The target is a thioredoxin-dependent peroxiredoxin from Cellvibrionales: MKIKTYLPLLCAVALLAACDNDPVSETAIIAEAGYSDVASATLEVGLPAPDFSLQSLNDDWVKLSQLRGNKVLMIFYRGHWCPFCVGHLQDIQIMLPELEKRGYQVLAISPDDATGMQKMAERMDRPYQFLSDADLAVTDLYGIRKDEELPHPAMILLDDQGIVQWFYIGEDYKTRPSATQLQQVLDRLDSQ

The starting design is a 64-residue minibinder: QTVDGVLQYLADNAEGWVDDVSSYSEKTLLRYLDELAADNESGRFDGALERLRRLVRERHAAQQ

The two are predicted to dock like this:
């Protein structure tokens, strides 16, 4: 009984009252150079995102450079156990059909292993491509490590050549761009 | 619901949550609970946080 009550109640309460992620500042949304309050972050708008290979929930290896020809949204999150992360992915999933229509591949990246990614997938109504950064190698490559086991929350947009177009990298564990704020960024990038 | 909603969820689901996070180190989990505690401005969830910390420590000790 606890799984049924847990999931619908959390989703409803979190989306309506508790799962509203704190939206980021308007300054972060309109920043054409991307936004980070994490000093170690290495990404720069206009440069290629460093390449990587990570294993998906389906045991396939996904190499970022093999996604060329598609735009990419990367979402780094702490793990399936994190209610703010669950709420954020549940909010962003509303945008997944629109992201696909705009030409995006969406990658949801965390330190979770396959079991943890499966648990996160079961909390979503739409499929994400989940990737495991269990050793935090990509987290370190992007300079977004919070501690021994966790990344900072981050969202990164790449064009179809793998060039960074925008990012949000946040030190605050509870703050992430909303679906509405992501929409604003996508509209701005498309108008350029 | 922001932090209070998350704290209520964790209070209501403490044992299941601790089982879900068992692959993470005690240090990381206690740091996360300390982050939540710093945002528990009313003090309403102090008891739930102490129970969560105890469960995390007990689970980690059982893994030794």
């Amino acid at each position: 009984m606890k799984i049924k009550t847990y999931l619908p109640l959390l989703c409803a309460v979190a989306l309506l009252a508790a799962c509203d992620n704190d939206p980021v500042s308007e300054t972060a949304i309109i920043a054409e150079a991307g936004y980070s309050d994490v000093a170690s972050a290495t990404l720069e708008v206009g440069l290629p995102a460093p390449d990587f290979s990570l294993q998906s929930l389906n045991d396939d290896w996904v190499k970022l450079s093999q996604l060329r020809g598609n735009k990419v949204l990367m979402i780094f999150y702490r793990g399936h156990w994190c209610p703010f992360c669950v709420g954020h992915l549940q909010d962003i999933q509303i945008m997944l059909p629109e992201l696909e229509k705009r030409g995006y591949q969406v990658l949801a990246i965390s330190p979770d292993d396959a079991t943890g990614m499966q648990k996160m997938a079961e909390r979503m109504d739409r499929p994400y491509q989940f990737l495991s950064d269990a050793d935090l190698a990509v987290t370190d490559l992007y300079g977004i490590r919070k501690d021994e086991e966790l990344p900072h929350p981050a969202m990164i947009l790449l064009d179809d050549q793998g060039i960074v177009q925008w990012f949000y990298i946040g030190e605050d564990y509870k703050t992430r761009p909303s679906a509405t704020q992501l929409q604003q960024v996508l509209d701005r990038l498309d108008s350029q | 619901q922001t932090v209070d909603g998350v704290l209520q969820y964790l209070a209501d689901n403490a044992e299941g949550w601790v089982d879900d996070v068992s692959s993470y180190s005690e240090k990381t989990l206690l740091r996360y609970l300390d982050e939540l505690a710093a945002d528990n401005e009313s003090g309403r969830f102090d008891g739930a946080l102490e129970r969560l910390r105890r469960l995390v420590r007990e689970r980690h000790a059982a893994q030794q």

The site is built mostly from loops. Target W81, P83, F84, L150 and Y173 form a largely nonpolar surface, bordered by basic R78, K119, R123, K146 and K174 and by the acidic stretch D147, E148 and E149. The binder covers it with its first two helices and the loop between them. All structures and outcomes here come from computational prediction, and none has been checked by experiment.

## Variant 1: D39→W

The mutation D39→W, in the binder's second helix, ranks worse than the starting design. The aspartate hydrogen-bonds to target Y173 and forms a salt bridge with target K174. Tryptophan removes the charge and adds considerable bulk, either of which could explain the loss, but the variant cannot be placed reliably on the target.

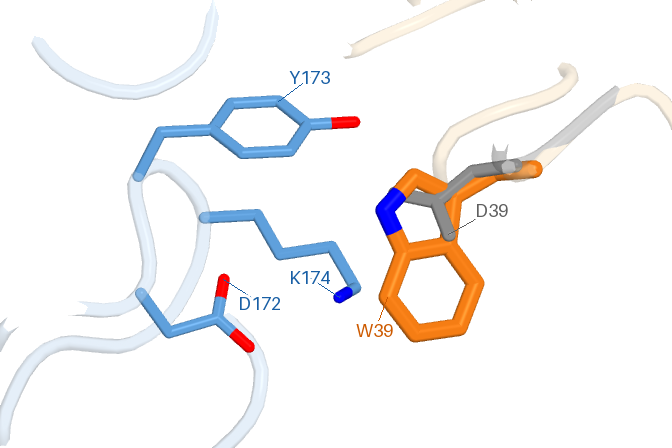
D39→W laid onto the earlier pose near target D172, Y173 and K174, with the old side chain gray, the new one orange and target residues blue. Dashes in these pictures mark polar contacts in a single prediction; a bond that most other predictions lack is treated as absent in the text.

## Variant 2: Y32→F

With Y32→F, in the second helix, the modelled interface improves greatly. Tyrosine lies against target W81 and Y173; phenylalanine keeps both and also reaches P83 and F84, while binder L36 gains contact with target F84. Removing the hydroxyl probably lets the ring settle into a nonpolar hollow where a polar group is costly to bury. This variant becomes the running best.

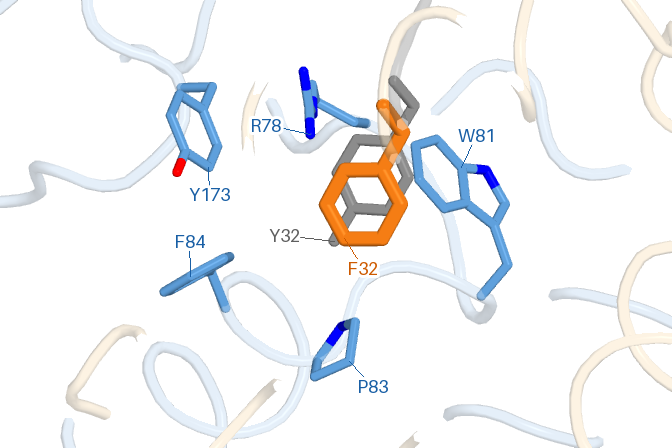
Y32→F among target R78, W81, P83, F84 and Y173.

## Variant 3: V3→Q, F32→W, D39→L

Together, V3→Q, F32→W and D39→L are predicted to destabilize the complex severely. In the running best, binder V3 and D39 both engage target K174, and binder F32 sits among the target's rings. Tryptophan may be too large there, and leucine cannot form a salt bridge, but with no dependable pose the blame cannot be divided.

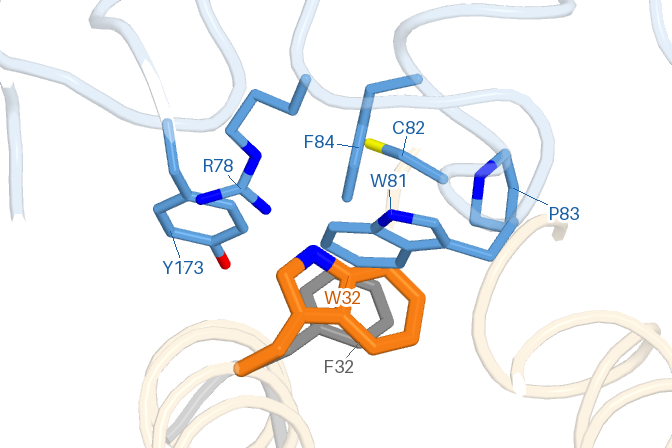
F32→W laid onto the earlier pose, with target R78, W81, C82, P83, F84 and Y173.

## Variant 4: R31→Y

Predicted affinity is lower with R31→Y. From the second helix, the arginine pairs with target D147 and E148. Tyrosine instead touches target K146 and L150, while binder Y24 loses target L150 and binder Y9 loses target P83. The ring's new contacts apparently do not repay the loss of a positive charge beside an acidic loop.

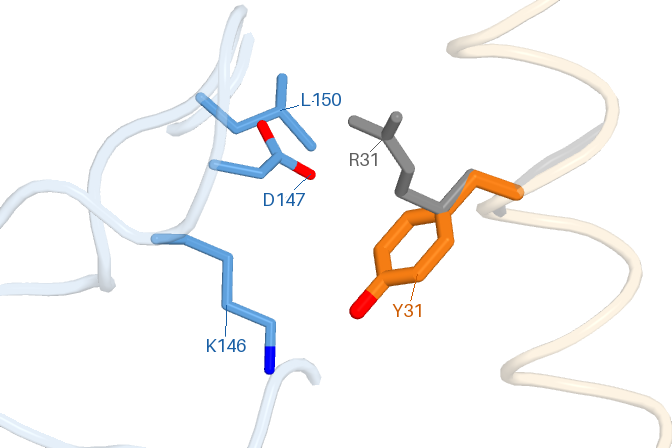
R31→Y near target K146, D147 and L150, with the old binder laid onto the new pose.

## Variant 5: D39→I

The modelled interface deteriorates sharply with D39→I. Isoleucine gives up the polar links to target Y173 and K174 and leans on F84. The pose shifts: binder Q1 and V6 leave target F84, binder V3 leaves target K174, and V6 meets target C19. This suggests that the aspartate helps hold the binder in register.

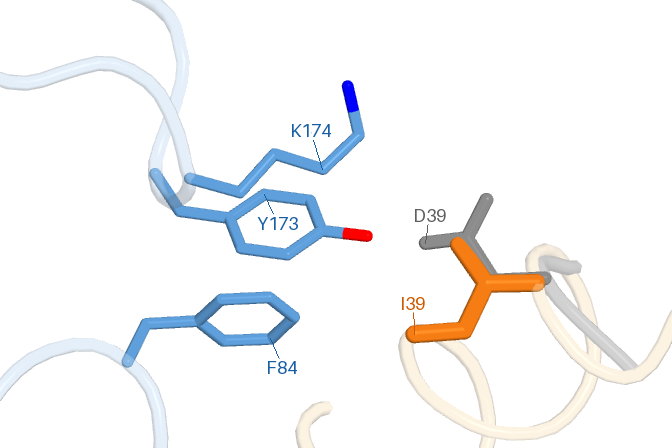
D39→I beside target F84, Y173 and K174, with the old binder laid onto the new pose.

## Variant 6: R31→I

R31→I is computed to be unfavorable. The salt bridges to target D147 and E148 disappear, and the short, branched isoleucine finds no lasting partner on the target. As with tyrosine, the likely cost is the loss of a long, positively charged side chain.

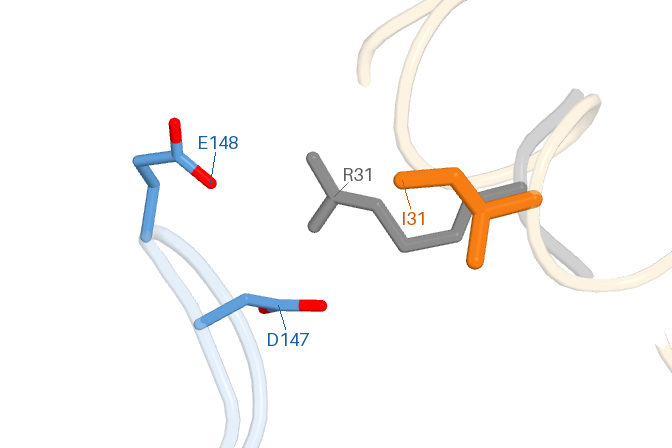
R31→I opposite target D147 and E148.

## Variant 7: V6→L

V6→L, in the first helix, ranks far worse than the running best. Valine touches both target P83 and F84, whereas leucine retains only F84. Binder Q1, Y9 and F32 also lose their respective contacts with target F84, P83 and Y173. The larger side chain seems to disturb a close fit well beyond its own position.

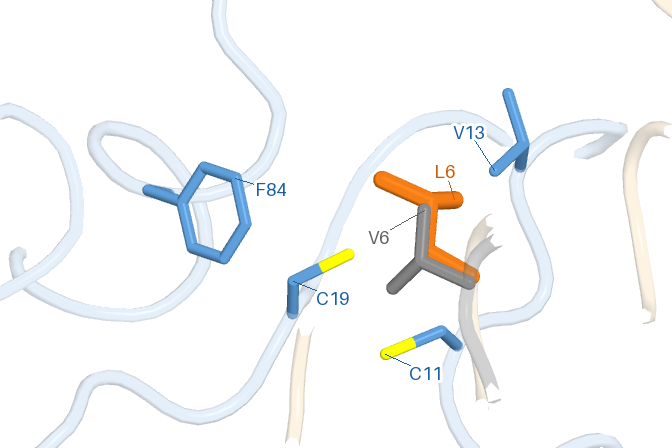
V6→L with target C11, V13, C19 and F84, the old binder laid onto the new pose.

## Variant 8: W17→I

Predicted affinity is much lower after W17→I, in the first helix. The tryptophan hydrogen-bonds to the backbone of target W81; isoleucine has no side-chain donor and makes no persistent contact. Binder D20 also loses its backbone hydrogen bond to target H80, and binder Q1 and Y9 come away from target F84 and P83. The indole plausibly anchors this helix against the target loop.

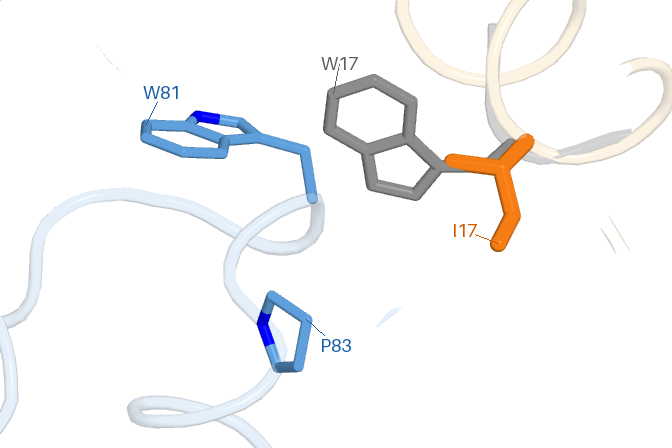
W17→I next to target W81 and P83.

## Variant 9: V3→E, R31→H, D39→N

Combining V3→E, R31→H and D39→N is computed to be highly unfavorable. The original residues provide a nonpolar contact with target K174 and salt bridges to D147, E148 and K174. Histidine is mostly neutral and asparagine uncharged, so lost charge pairing is a reasonable guess, though the pose is too uncertain to confirm it or single out a mutation.

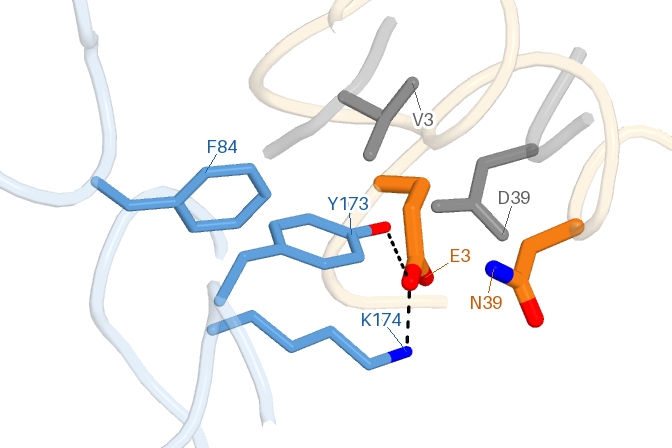
V3→E and D39→N near target F84, Y173 and K174.

## Variant 10: E35→F

E35→F, in the second helix, is predicted to destabilize the complex greatly. The glutamate bridges target R78 and K146, rests against Y173 and makes a backbone hydrogen bond with it. No trustworthy pose emerges with phenylalanine, which presumably leaves those basic residues without a counter-charge and may crowd them too.

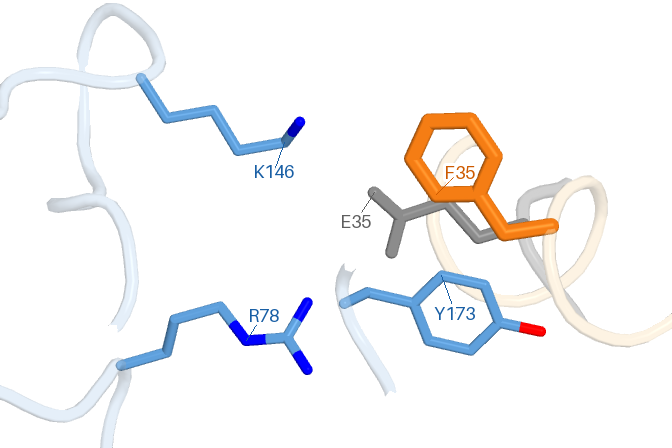
E35→F with target R78, K146 and Y173.

## Variant 11: Q1→Y

Q1→Y, at the binder's N-terminus, leaves the ranking essentially unchanged. Glutamine touches target F84 and G87; tyrosine keeps these, adds P83 and hydrogen-bonds to Q90. Binder Y9 meanwhile loses target P83, so gains and losses may cancel. The mutation is not carried forward.

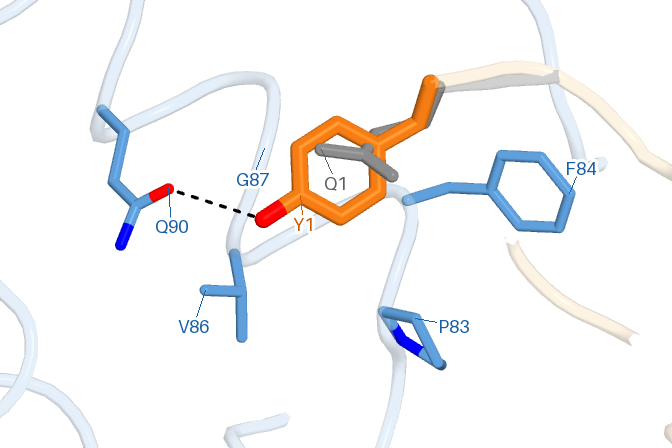
Q1→Y alongside target P83, F84, V86, G87 and Q90.

## Variant 12: E35→H

The variant with E35→H ranks worse. Histidine preserves the contact and backbone hydrogen bond with target Y173 but loses the salt bridges to R78 and K146; a new contact between binder T2 and target D20 does not compensate. Keeping the Y173 interactions may be why histidine costs less than phenylalanine, and both results point to the value of the negative charge.

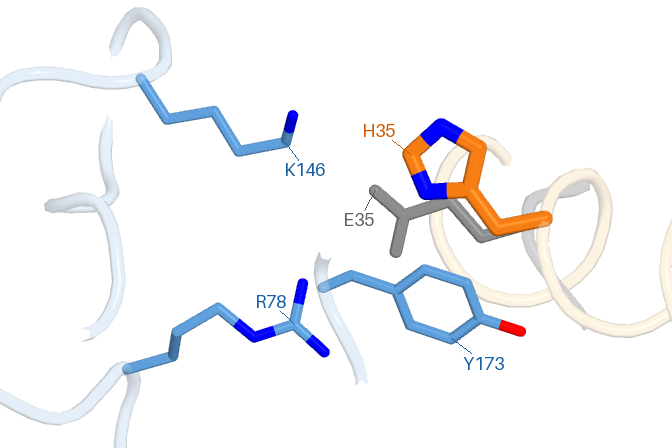
E35→H facing target R78, K146 and Y173.

## Variant 13: Q1→M, V6→L, R31→D

With Q1→M, V6→L and R31→D, the modelled interface deteriorates badly. Methionine trades target F84 and G87 for P83, and leucine here keeps both of valine's partners. The aspartate puts a negative charge close to target D147, binder K27 loses its salt bridge to target E148, and binder F32 loses target F84 and Y173. Repulsion probably contributes, but V6→L is already very costly alone.

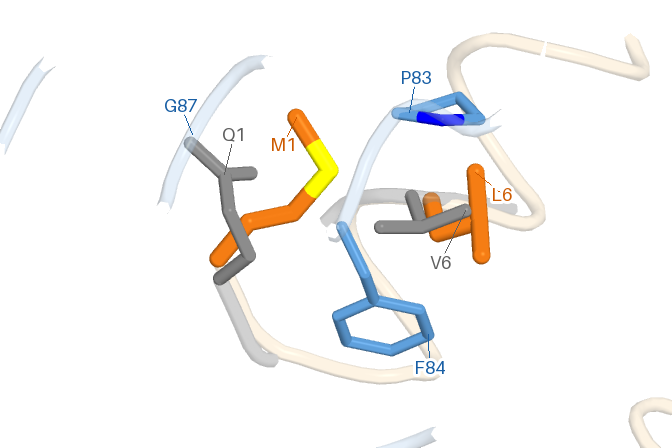
Q1→M and V6→L near target P83, F84 and G87.

## Variant 14: V6→I

V6→I gives a much lower predicted affinity. Isoleucine still touches target P83 and F84, and the only contact lost is between binder Y9 and target P83. The contacts hardly explain so large a drop, though leucine and isoleucine together suggest that there is little room for an extra carbon.

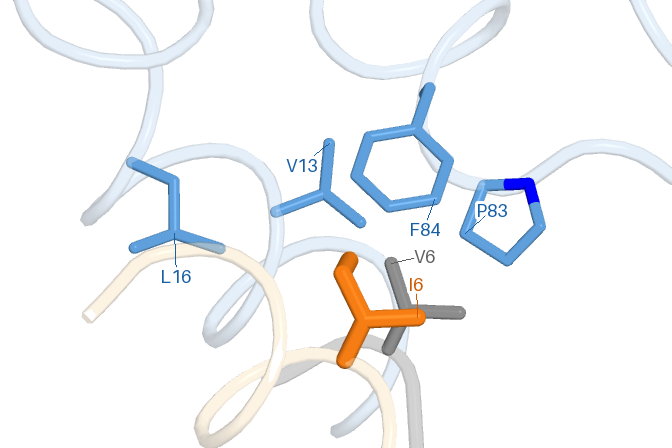
V6→I with target V13, L16, P83 and F84.

## Variant 15: Q1→M, E50→R, Q63→M

The set Q1→M, E50→R and Q63→M is computed to be favorable. Methionine at position 1 keeps target G87 and exchanges F84 for P83, a reasonable partner for a flexible nonpolar chain. Binder positions 50 and 63, in the third helix, have no consistent target contact before or after. No mutation can be credited individually, and all three pass into the running best.

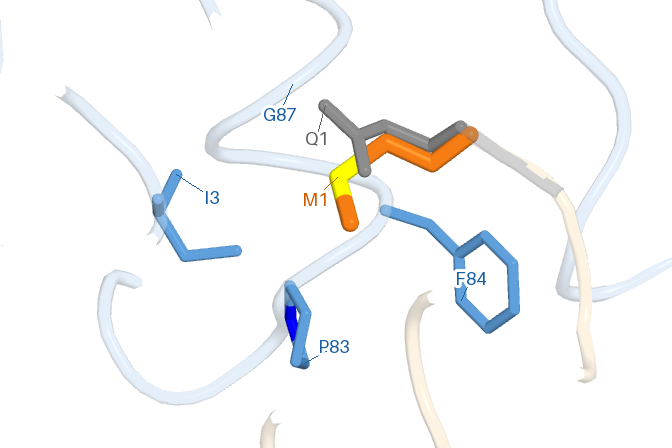
Q1→M beside target I3, P83, F84 and G87.

## Variant 16: L29→A

L29→A, in the second helix, is predicted to stabilize the complex greatly. Neither leucine nor alanine holds a contact with the target, so the effect looks indirect. Binder W17 now rests against target W81, and binder D20 against target H80 and W81. Perhaps the smaller side chain lets the binder's helices adjust and brings the first closer to that loop. The running best now includes A29.

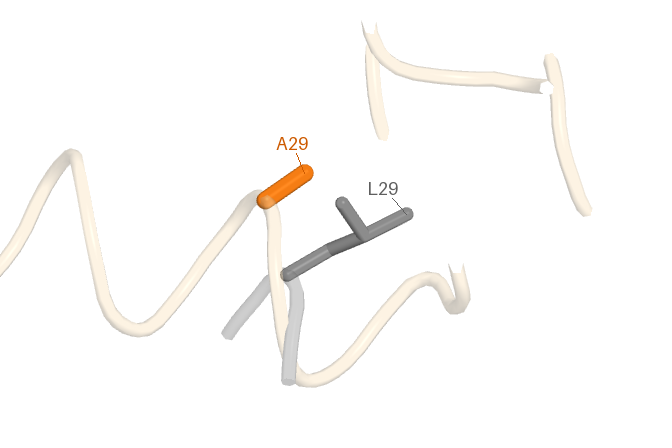
L29→A, with no target residue close enough to be drawn.

## Variant 17: L10→R, S25→G, L36→F

The variant carrying L10→R, S25→G and L36→F ranks far worse. Arginine meets target P83, which binder L10 only grazes, but glycine in the connecting loop loses serine's hydrogen bonds to target E149, and phenylalanine loses the contacts of binder L36 with target F84 and Y173. The pose moves, with binder Y24 leaving target P111 and the D112 backbone and hydrogen-bonding to target W81. Any of the three mutations could drive this, and none is kept.

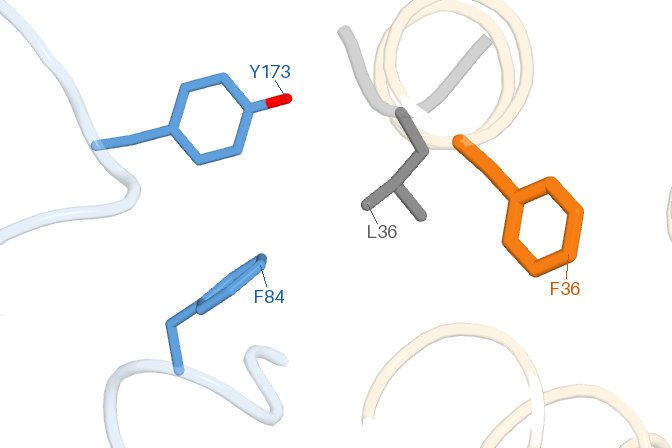
L36→F near target F84 and Y173.

## What the target wants

The overall best is variant 16, which carries Q1→M, L29→A, Y32→F, E50→R and Q63→M and ranks far better than the start, with a confidently predicted interface.

Its sequence is: MTVDGVLQYLADNAEGWVDDVSSYSEKTALRFLDELAADNESGRFDGALRRLRRLVRERHAAMQ

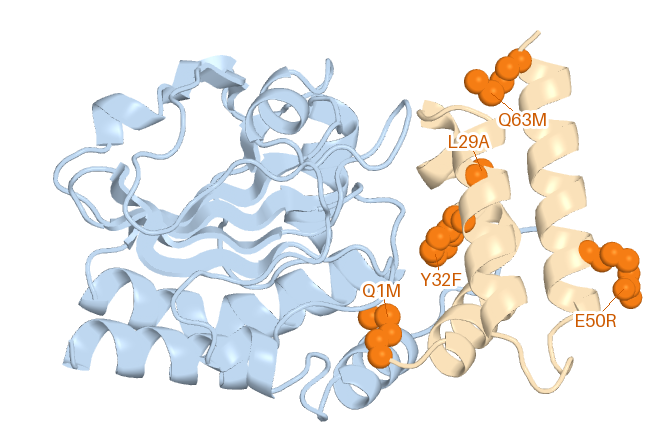
The whole final complex, with the target pale blue, the binder pale orange and side chains that differ from the start as orange spheres.

The predictions favor a closely fitted nonpolar center over target W81, P83, F84 and Y173. Binder position 32 does much better with phenylalanine than tyrosine, and position 6 with valine than leucine or isoleucine, while L36 lies alongside. Tryptophan is preferred to isoleucine at 17, where it both touches target W81 and hydrogen-bonds to its backbone. Away from direct contact, a small alanine is favored at 29, and at the edge position 1 tolerates some variety.

Around that center, the predictions favor complementary charges: arginine at binder 31 for target D147 and E148, glutamate at 35 for target R78 and K146, and aspartate at 39 for target K174 and the hydrogen bond to Y173. The best design also pairs binder D20 with target K119 and R123, and binder Y24, S25 and T28 with target D112 or E149, although none of these positions is tested alone. The changes to avoid are swapping the charges at 31, 35 and 39 for neutral or hydrophobic groups, enlarging position 6 and removing the indole at 17.